# Minibinder variants against a DUF3168 domain-containing protein

A tyrosine on a strand, flanked by proline-rich loops and neighboring a helical surface, marked the binding site on this DUF3168 domain-containing protein from Gammaproteobacteria. A 78-residue minibinder faced the site with helices 1 and 3. No binder here was made or assayed; all structures and binding effects were predicted.

Target sequence: MNLDLRLTAAAATITPAFYPFPAPKDRPPLYVTYQRAGGRRHATLNSGAGAERGTFQIDVWGAKKGAVRELAEKLKDGLPDLLRVGDLSDNPDDYEADTSLHRASFDVTIWG

Starting binder: SLTIADFGLSEEMYSYAFASFRSLFENFYGYSEEMSREEFKAIMLNPDEEVEGSDLAEYLREFARALLAILIKRLADQ

Predicted structure:
């Protein structure tokens, strides 16, 4: 099963605005993007089924830092309950001056 | 066996799922086909039904199976 489809299905239970990078032009003011940061395909030692692993960078964008942080925390709290998450680590917060958007960012590793 | 219908999802949740899936498909495959909310919901409710359809509909069935797996996992967490 495609990890991108699985991530998208899980995130759809949390937020209406979850897009593969880059976000569409008509994105709402508060939105989330994801992109592959890396991945490996592994065979398990104890089963015939292979395990796929993918790492995604998830970025939350918005005009208000508080709303951005709140949604990022909601995703970080919710995704491990919905997916087989290996690692989750924060990336630095950022601010894009050209668009006046705050960014909260984290990497999440998902097993299929 | 359980289906998405058994979870009683709100129209708001179907709207979220529709928007998220459309964005994924259009971004990855570079082509957009028109699909009504009714067609989307029908496929979501019966993803294993064999009907002739577009590439969009086939990827939507894969998405629906992923969503169902997630809903079942949430149920098991009770």
């Amino acid at each position: 099963m495609n990890l991108d489809l699985r991530l998208t299905a899980a995130a759809a239970t949390i937020t209406p605005a979850f897009y593969p990078f880059p976000a569409p032009k008509d994105r709402p003011p508060l939105y989330v993007t994801y992109q592959r940061a890396g991945g490996r395909r592994h065979a398990t030692l104890n089963s015939g089924a292979g395990a796929e692993r993918g790492t995604f960078q998830i970025d939350v964008w918005g005009a208000k830092k508080g709303a951005v942080r709140e949604l990022a925390e909601k995703l970080k709290d919710g995704l491990p309950d919905l997916l087989r998450v290996g690692d989750l680590s924060d990336n630095p917060d950022d601010y894009e001056a050209d668009t006046s958007l705050h960014r909260a960012s984290f990497d999440v590793t998902i097993w299929g | 066996s359980l289906t998405i219908a058994d979870f009683g999802l709100s129209e708001e949740m179907y709207s979220y799922a529709f928007a998220s899936f459309r964005s994924l498909f259009e971004n990855f495959y570079g082509y957009s086909e028109e699909m009504s909310r009714e067609e989307f919901k029908a496929i979501m409710l019966n993803p294993d039904e064999e009907v002739e359809g577009s590439d969009l509909a086939e990827y939507l069935r894969e998405f629906a199976r992923a969503l169902l797996a997630i809903l079942i996992k949430r149920l098991a967490d009770q």

Each variant carried binder mutations made on the best design so far, called the parent.

1. Ser23 to Phe and Asp77 to Tyr were combined. Ser23 had grazed target Tyr19, Pro20 and Pro24, and Asp77 target Asp81. Relative to the parent, the pair weakened the predicted association and was dropped. The variant could not be placed reliably, leaving the cause unclear.

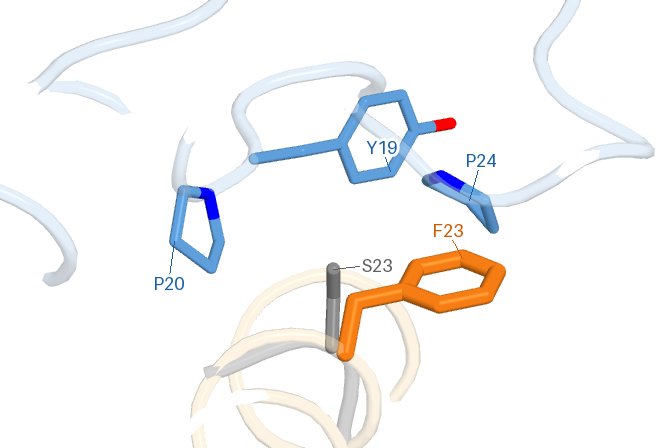
Ser23 to Phe, with the old side chain gray, the new one orange, and target Tyr19, Pro20 and Pro24 blue. Only one of the repeated predictions is pictured each time, with dashes for its possible hydrogen bonds; some don't hold up in repeat predictions, and the text doesn't count them.

2. Tyr16 to Pro changed a residue resting on target Pro16, and Ala69 to Glu one without a steady partner. With both mutations, the binder was predicted to bind as before, and the parent stayed. The new proline still met target Pro16 and Glu69 remained free, suggesting that this contact needed no aromatic ring.

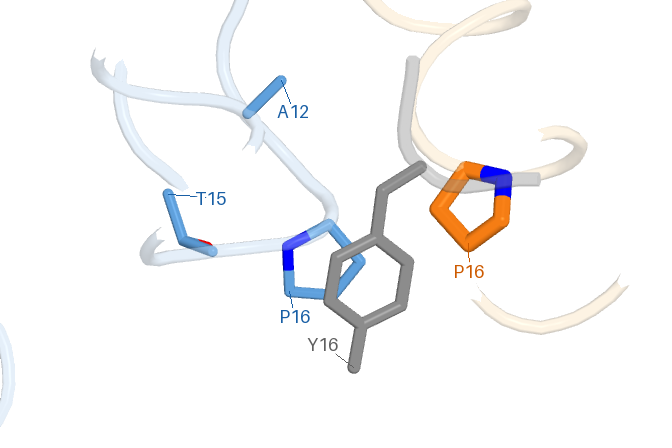
Tyr16 to Pro beside target Ala12, Thr15 and Pro16.

3. Ala19 to Gln came with Ile70 to Asn. Ala19, on helix 1, had no lasting contact, while Ile70, on helix 3, lay against target Ala9, Ala10 and Leu82. For predicted binding, the pair was beneficial, and it was carried forward. Gln19 hydrogen-bonded to target Tyr19 and Asp26, and Asn70 to the target Ala9 backbone while retaining its other neighbors. Binder Ser20 and Arg74 gained hydrogen bonds to the target backbone. These polar links probably helped, though neither mutation could be credited alone.

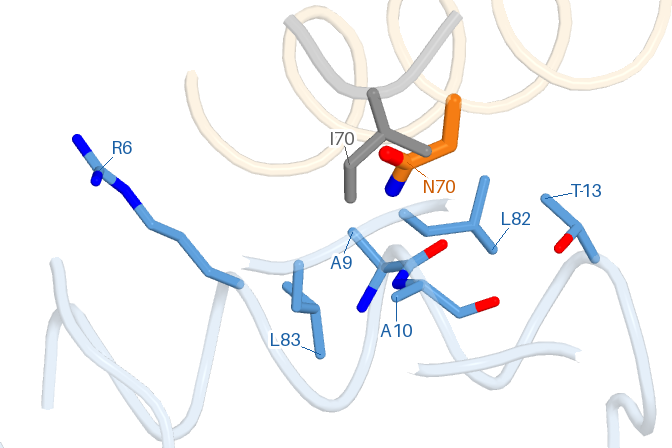
Ile70 to Asn among target Ala9, Ala10, Thr13 and Leu82.

4. Tyr29 to Phe and Phe63 to Asp were paired. Tyr29 had touched target Met1, and Phe63 had covered target Leu5, Thr8 and Ala9. The modelled interaction lost much strength against the parent, which was retained. No dependable pose emerged; a carboxylate on that largely nonpolar patch was probably costly to bury.

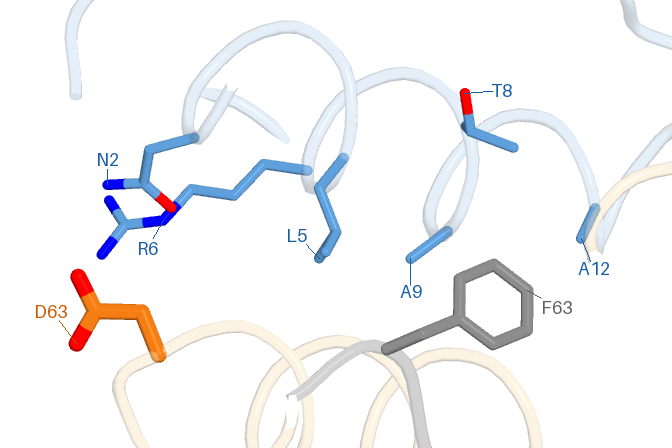
Phe63 to Asp, overlaid on the parent's pose, near target Leu5, Thr8 and Ala9.

5. Tyr29 to Leu altered the same neighbor of target Met1, and Asn70 to Arg replaced the amide bonded to target Ala9. The mutations greatly weakened the predicted association and were discarded. The binding geometry was uncertain, but arginine may have been too long for a spot that had accommodated isoleucine and asparagine.

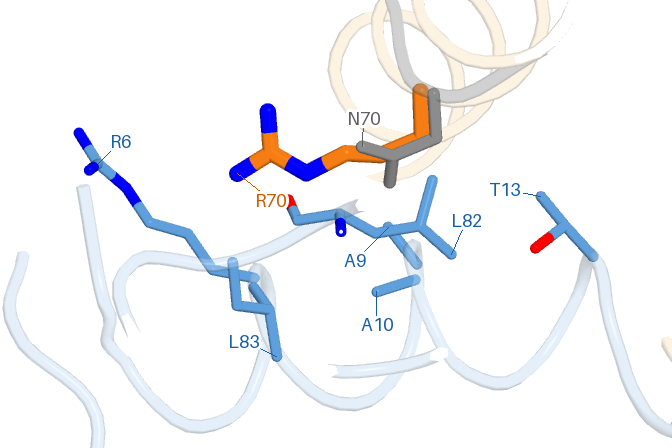
Asn70 to Arg near target Arg6, Ala9, Ala10 and Leu82.

6. Phe63 to Met removed the ring over target Leu5, Thr8 and Ala9, while Leu67 to Lys changed a residue brushing target Ala9, Ala12 and Thr13. This binder was expected to bind far more loosely and was set aside. It had no trustworthy pose. Losing the ring, adding charge beside a nonpolar surface, or both could have been responsible.

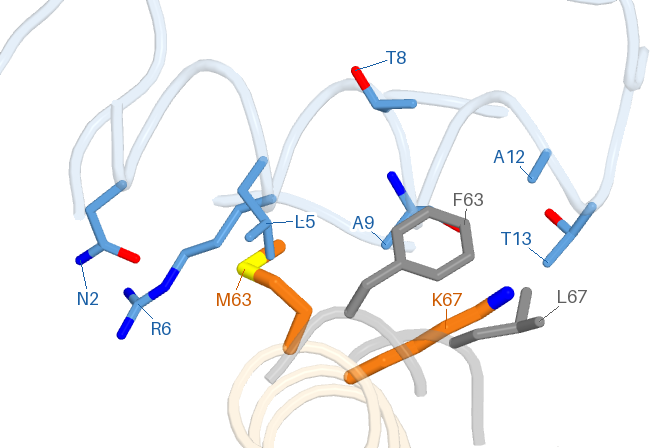
Phe63 to Met and Leu67 to Lys, overlaid on the parent's pose, with target Leu5, Thr8, Ala9 and Ala12.

7. Ser20 to Asp accompanied Leu24 to Phe. Ser20 had hydrogen-bonded to the backbone of target Pro16 and Phe18, and Leu24 had contacted target Met1, Asp4 and Leu5. For computed binding, the pair was detrimental, so the parent stayed. Asp20 touched target Phe18 and Tyr19 without either bond, and Phe24 met target Asp4 and Pro20. Aspartate lacks serine's hydrogen-bond donor, a plausible cause, although the larger ring may also have displaced helix 1.

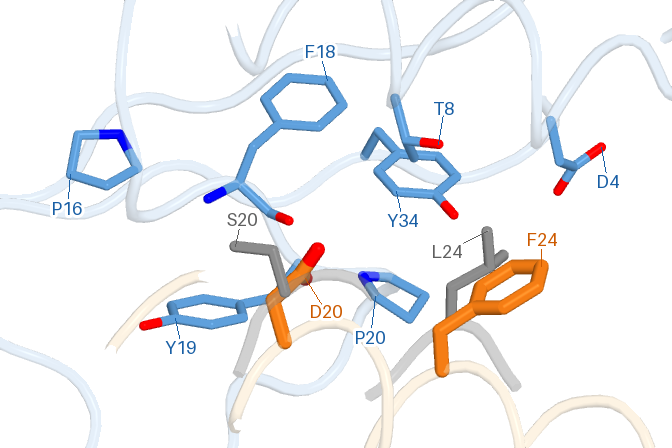
Leu24 to Phe and Ser20 to Asp with target Asp4, Pro16, Phe18, Tyr19 and Pro20.

8. Phe63 to Tyr added a hydroxyl to the ring on target Leu5, Thr8 and Ala9. Arg74 to His replaced a residue bonded to the target Thr13 backbone and touching Leu82. The predicted interaction kept the strength of the parent, which remained in place. Tyr63 preserved the ring's contacts, whereas His74 disengaged. Either aromatic ring apparently suited position 63, and the arginine's bond seemed dispensable.

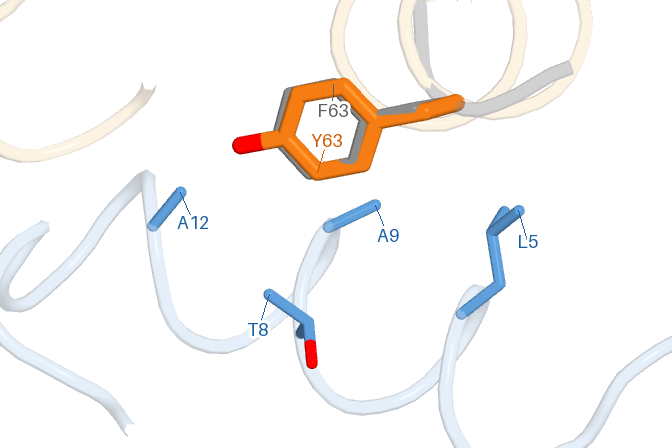
Phe63 to Tyr against target Leu5, Thr8, Ala9 and Ala12.

9. Asn27 to Leu and Glu62 to Pro changed residues lying on target Pro20 and Leu5, respectively. Together they weakened the modelled association and were not kept. Leu27 still reached target Pro20, but Pro62 had no steady contact. Proline, lacking a backbone NH, may have disturbed helix 3.

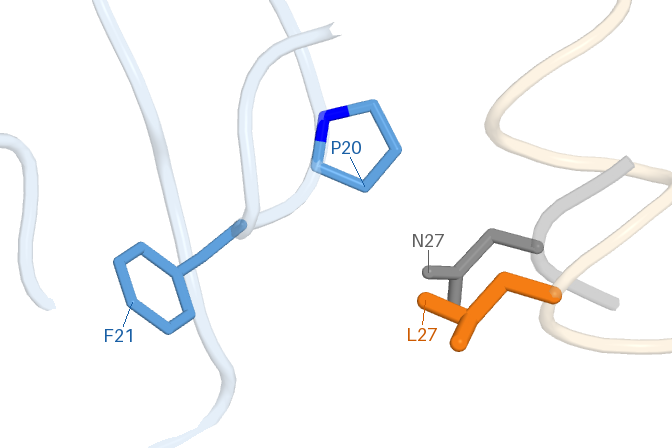
Asn27 to Leu beside target Pro20 and Phe21.

10. Phe28 to Gln came with Tyr59 to Met. Both rings had touched target Met1, and Phe28 also target Asp4. With these mutations, the binder was predicted to bind far more tightly and became the parent. Gln28 hydrogen-bonded to target Asn2, Met59 settled on target Leu5, and contacts with target Met1 fell away. An amide probably suited this polar corner and methionine the leucine, but their contributions were not separated.

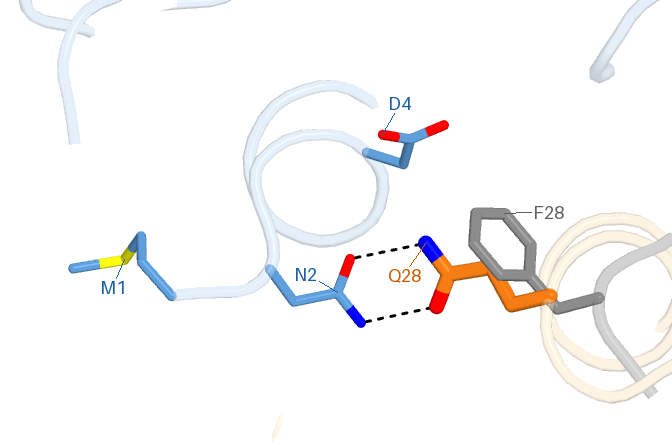
Phe28 to Gln near target Met1, Asn2 and Asp4.

11. Leu24 to Ser shortened a side chain against target Asp4 and Leu5, and Glu62 to Tyr changed another neighbor of that leucine. For predicted binding, the pair was strongly detrimental and was rejected. Ser24 hydrogen-bonded to target Thr8 and Tyr34, but binder positions 24, 62 and 63 all lost hold of target Leu5. The new bonds apparently could not repay the lost nonpolar packing.

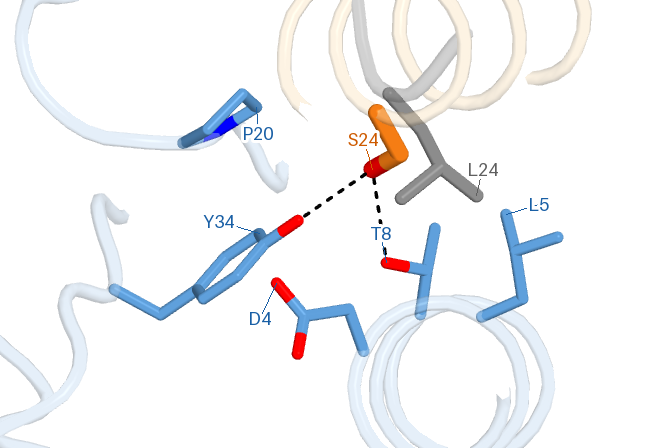
Leu24 to Ser among target Asp4, Leu5, Thr8 and Tyr34.

12. Ala66 to Glu was paired with Asp77 to Asn. Ala66 had skimmed target Leu5 and Ala9, and Asp77 sat near the like-charged target Asp81. The computed interaction kept roughly the parent's strength, and neither mutation was adopted. Glu66 lay against target Leu5, Arg6 and Ala9, and Asn77 removed the charge mismatch. The contacts did not explain the absence of a gain.

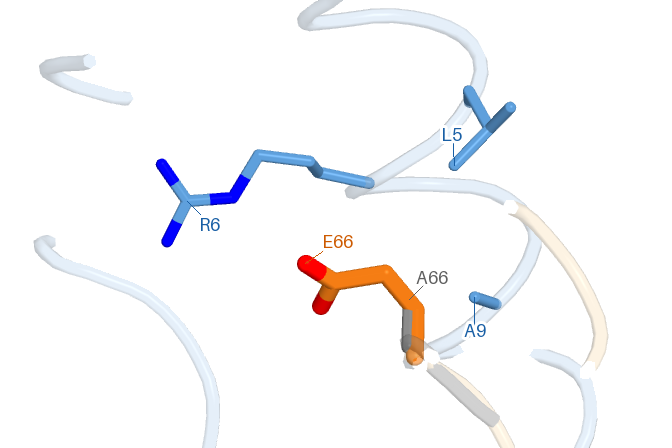
Ala66 to Glu beside target Leu5, Arg6 and Ala9.

13. Gln19 to Val replaced the amide bonded to target Tyr19 and Asp26, and Ser23 to Met enlarged a residue on target Pro20. The pair did not appreciably alter the predicted association, so the parent stayed. Both new side chains touched target Tyr19 and Pro24, and Met23 retained target Pro20. Added packing may have offset the lost hydrogen bonds.

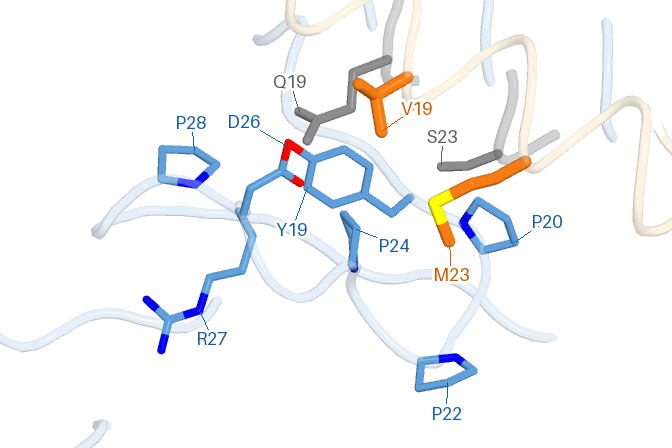
Gln19 to Val and Ser23 to Met with target Tyr19, Pro20, Pro24 and Asp26.

14. Met13 to Phe accompanied Asn27 to Gln. Met13 had only grazed target Ala12 and Pro16, while Asn27 rested on target Pro20. The resulting binder was expected to bind more tightly, and both mutations were carried forward. Phe13 sat more firmly on the same residues, and Gln27 added a hydrogen bond to the target Phe21 backbone, although binder Ser20 lost its bond to target Pro16. The broader ring and longer amide may each have closed a gap.

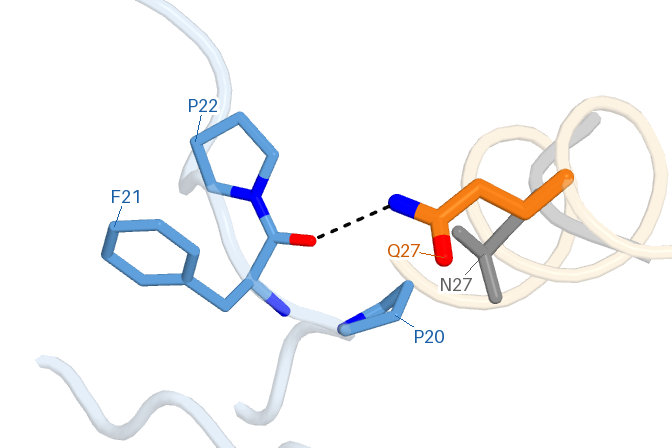
Asn27 to Gln beside target Pro20, Phe21 and Pro22.

15. Gln19 to Met and Gln28 to Phe removed amides bonded to target Tyr19 and Asp26, and to target Asn2, respectively. For modelled binding, the pair was detrimental and was dropped. Met19 touched target Tyr19 and Asp26 without hydrogen bonds, Phe28 returned to target Asp4, and binder Gln27 lost its backbone bond. Since variant 13 had tolerated a nonpolar residue at 19, position 28 was the likelier cause.

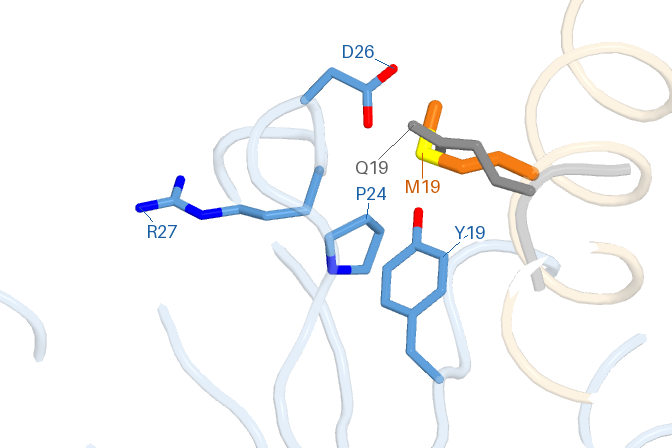
Gln19 to Met near target Tyr19, Pro24 and Asp26.

16. Gln28 to Glu put a charge on the partner of target Asn2, and Leu71 to Pro changed a residue lying on target Thr13. The predicted interaction lost much strength against the parent, which was kept. No reliable pose was found. Glu28 may have repelled target Asp4, or proline may have distorted helix 3.

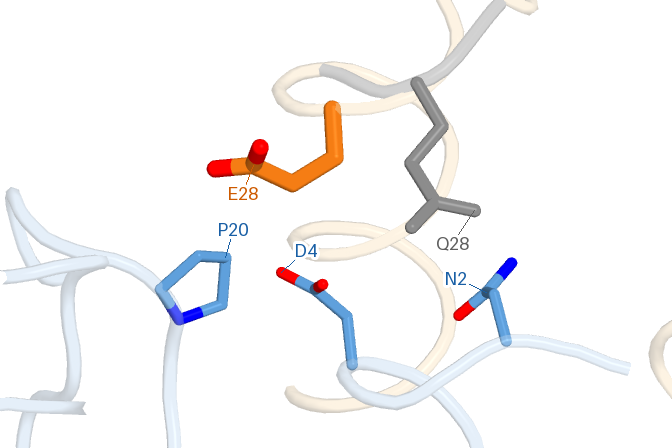
Gln28 to Glu near target Asn2, Asp4 and Pro20.

Variant 14 was the best overall, with a confidently modelled interface and far stronger predicted binding than the start. It carried Met13 to Phe, Ala19 to Gln, Asn27 to Gln, Phe28 to Gln, Tyr59 to Met and Ile70 to Asn.

Final binder: SLTIADFGLSEEFYSYAFQSFRSLFEQQYGYSEEMSREEFKAIMLNPDEEVEGSDLAEMLREFARALLANLIKRLADQ

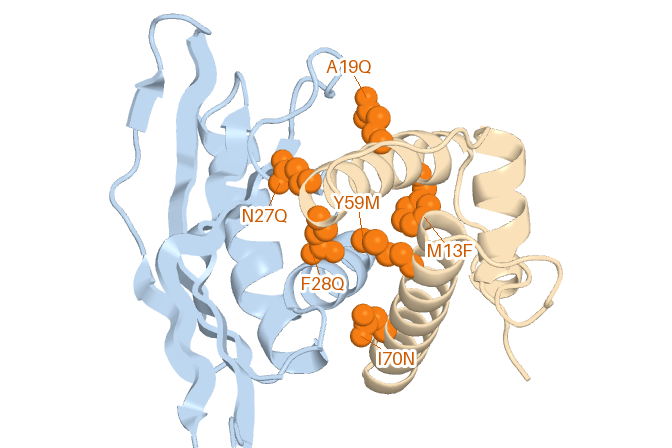
The final complex, with the target pale blue, the binder pale orange, and side chains differing from the start as orange spheres.

Because mutations came in pairs, preferences at single positions remained inferences. Over the target's first helix, the predictions favored nonpolar cover: an aromatic ring at binder position 63 on target Leu5, Thr8 and Ala9, binder Leu24 and Met59 around target Leu5, and binder Phe13 on target Ala12 and nearby Pro16.

Around that patch they favored neutral hydrogen-bonding side chains. These were glutamine at binder position 28 for target Asn2, at 27 for the target Phe21 backbone and, less strictly, at 19 for target Tyr19 and Asp26, with binder Ser20 and Asn70 reaching the backbone of target Phe18 and Ala9. They disfavored variants with charge at binder positions 20, 28, 63, 67 or 70, a much smaller or bulkier residue at 24, or proline within helix 3.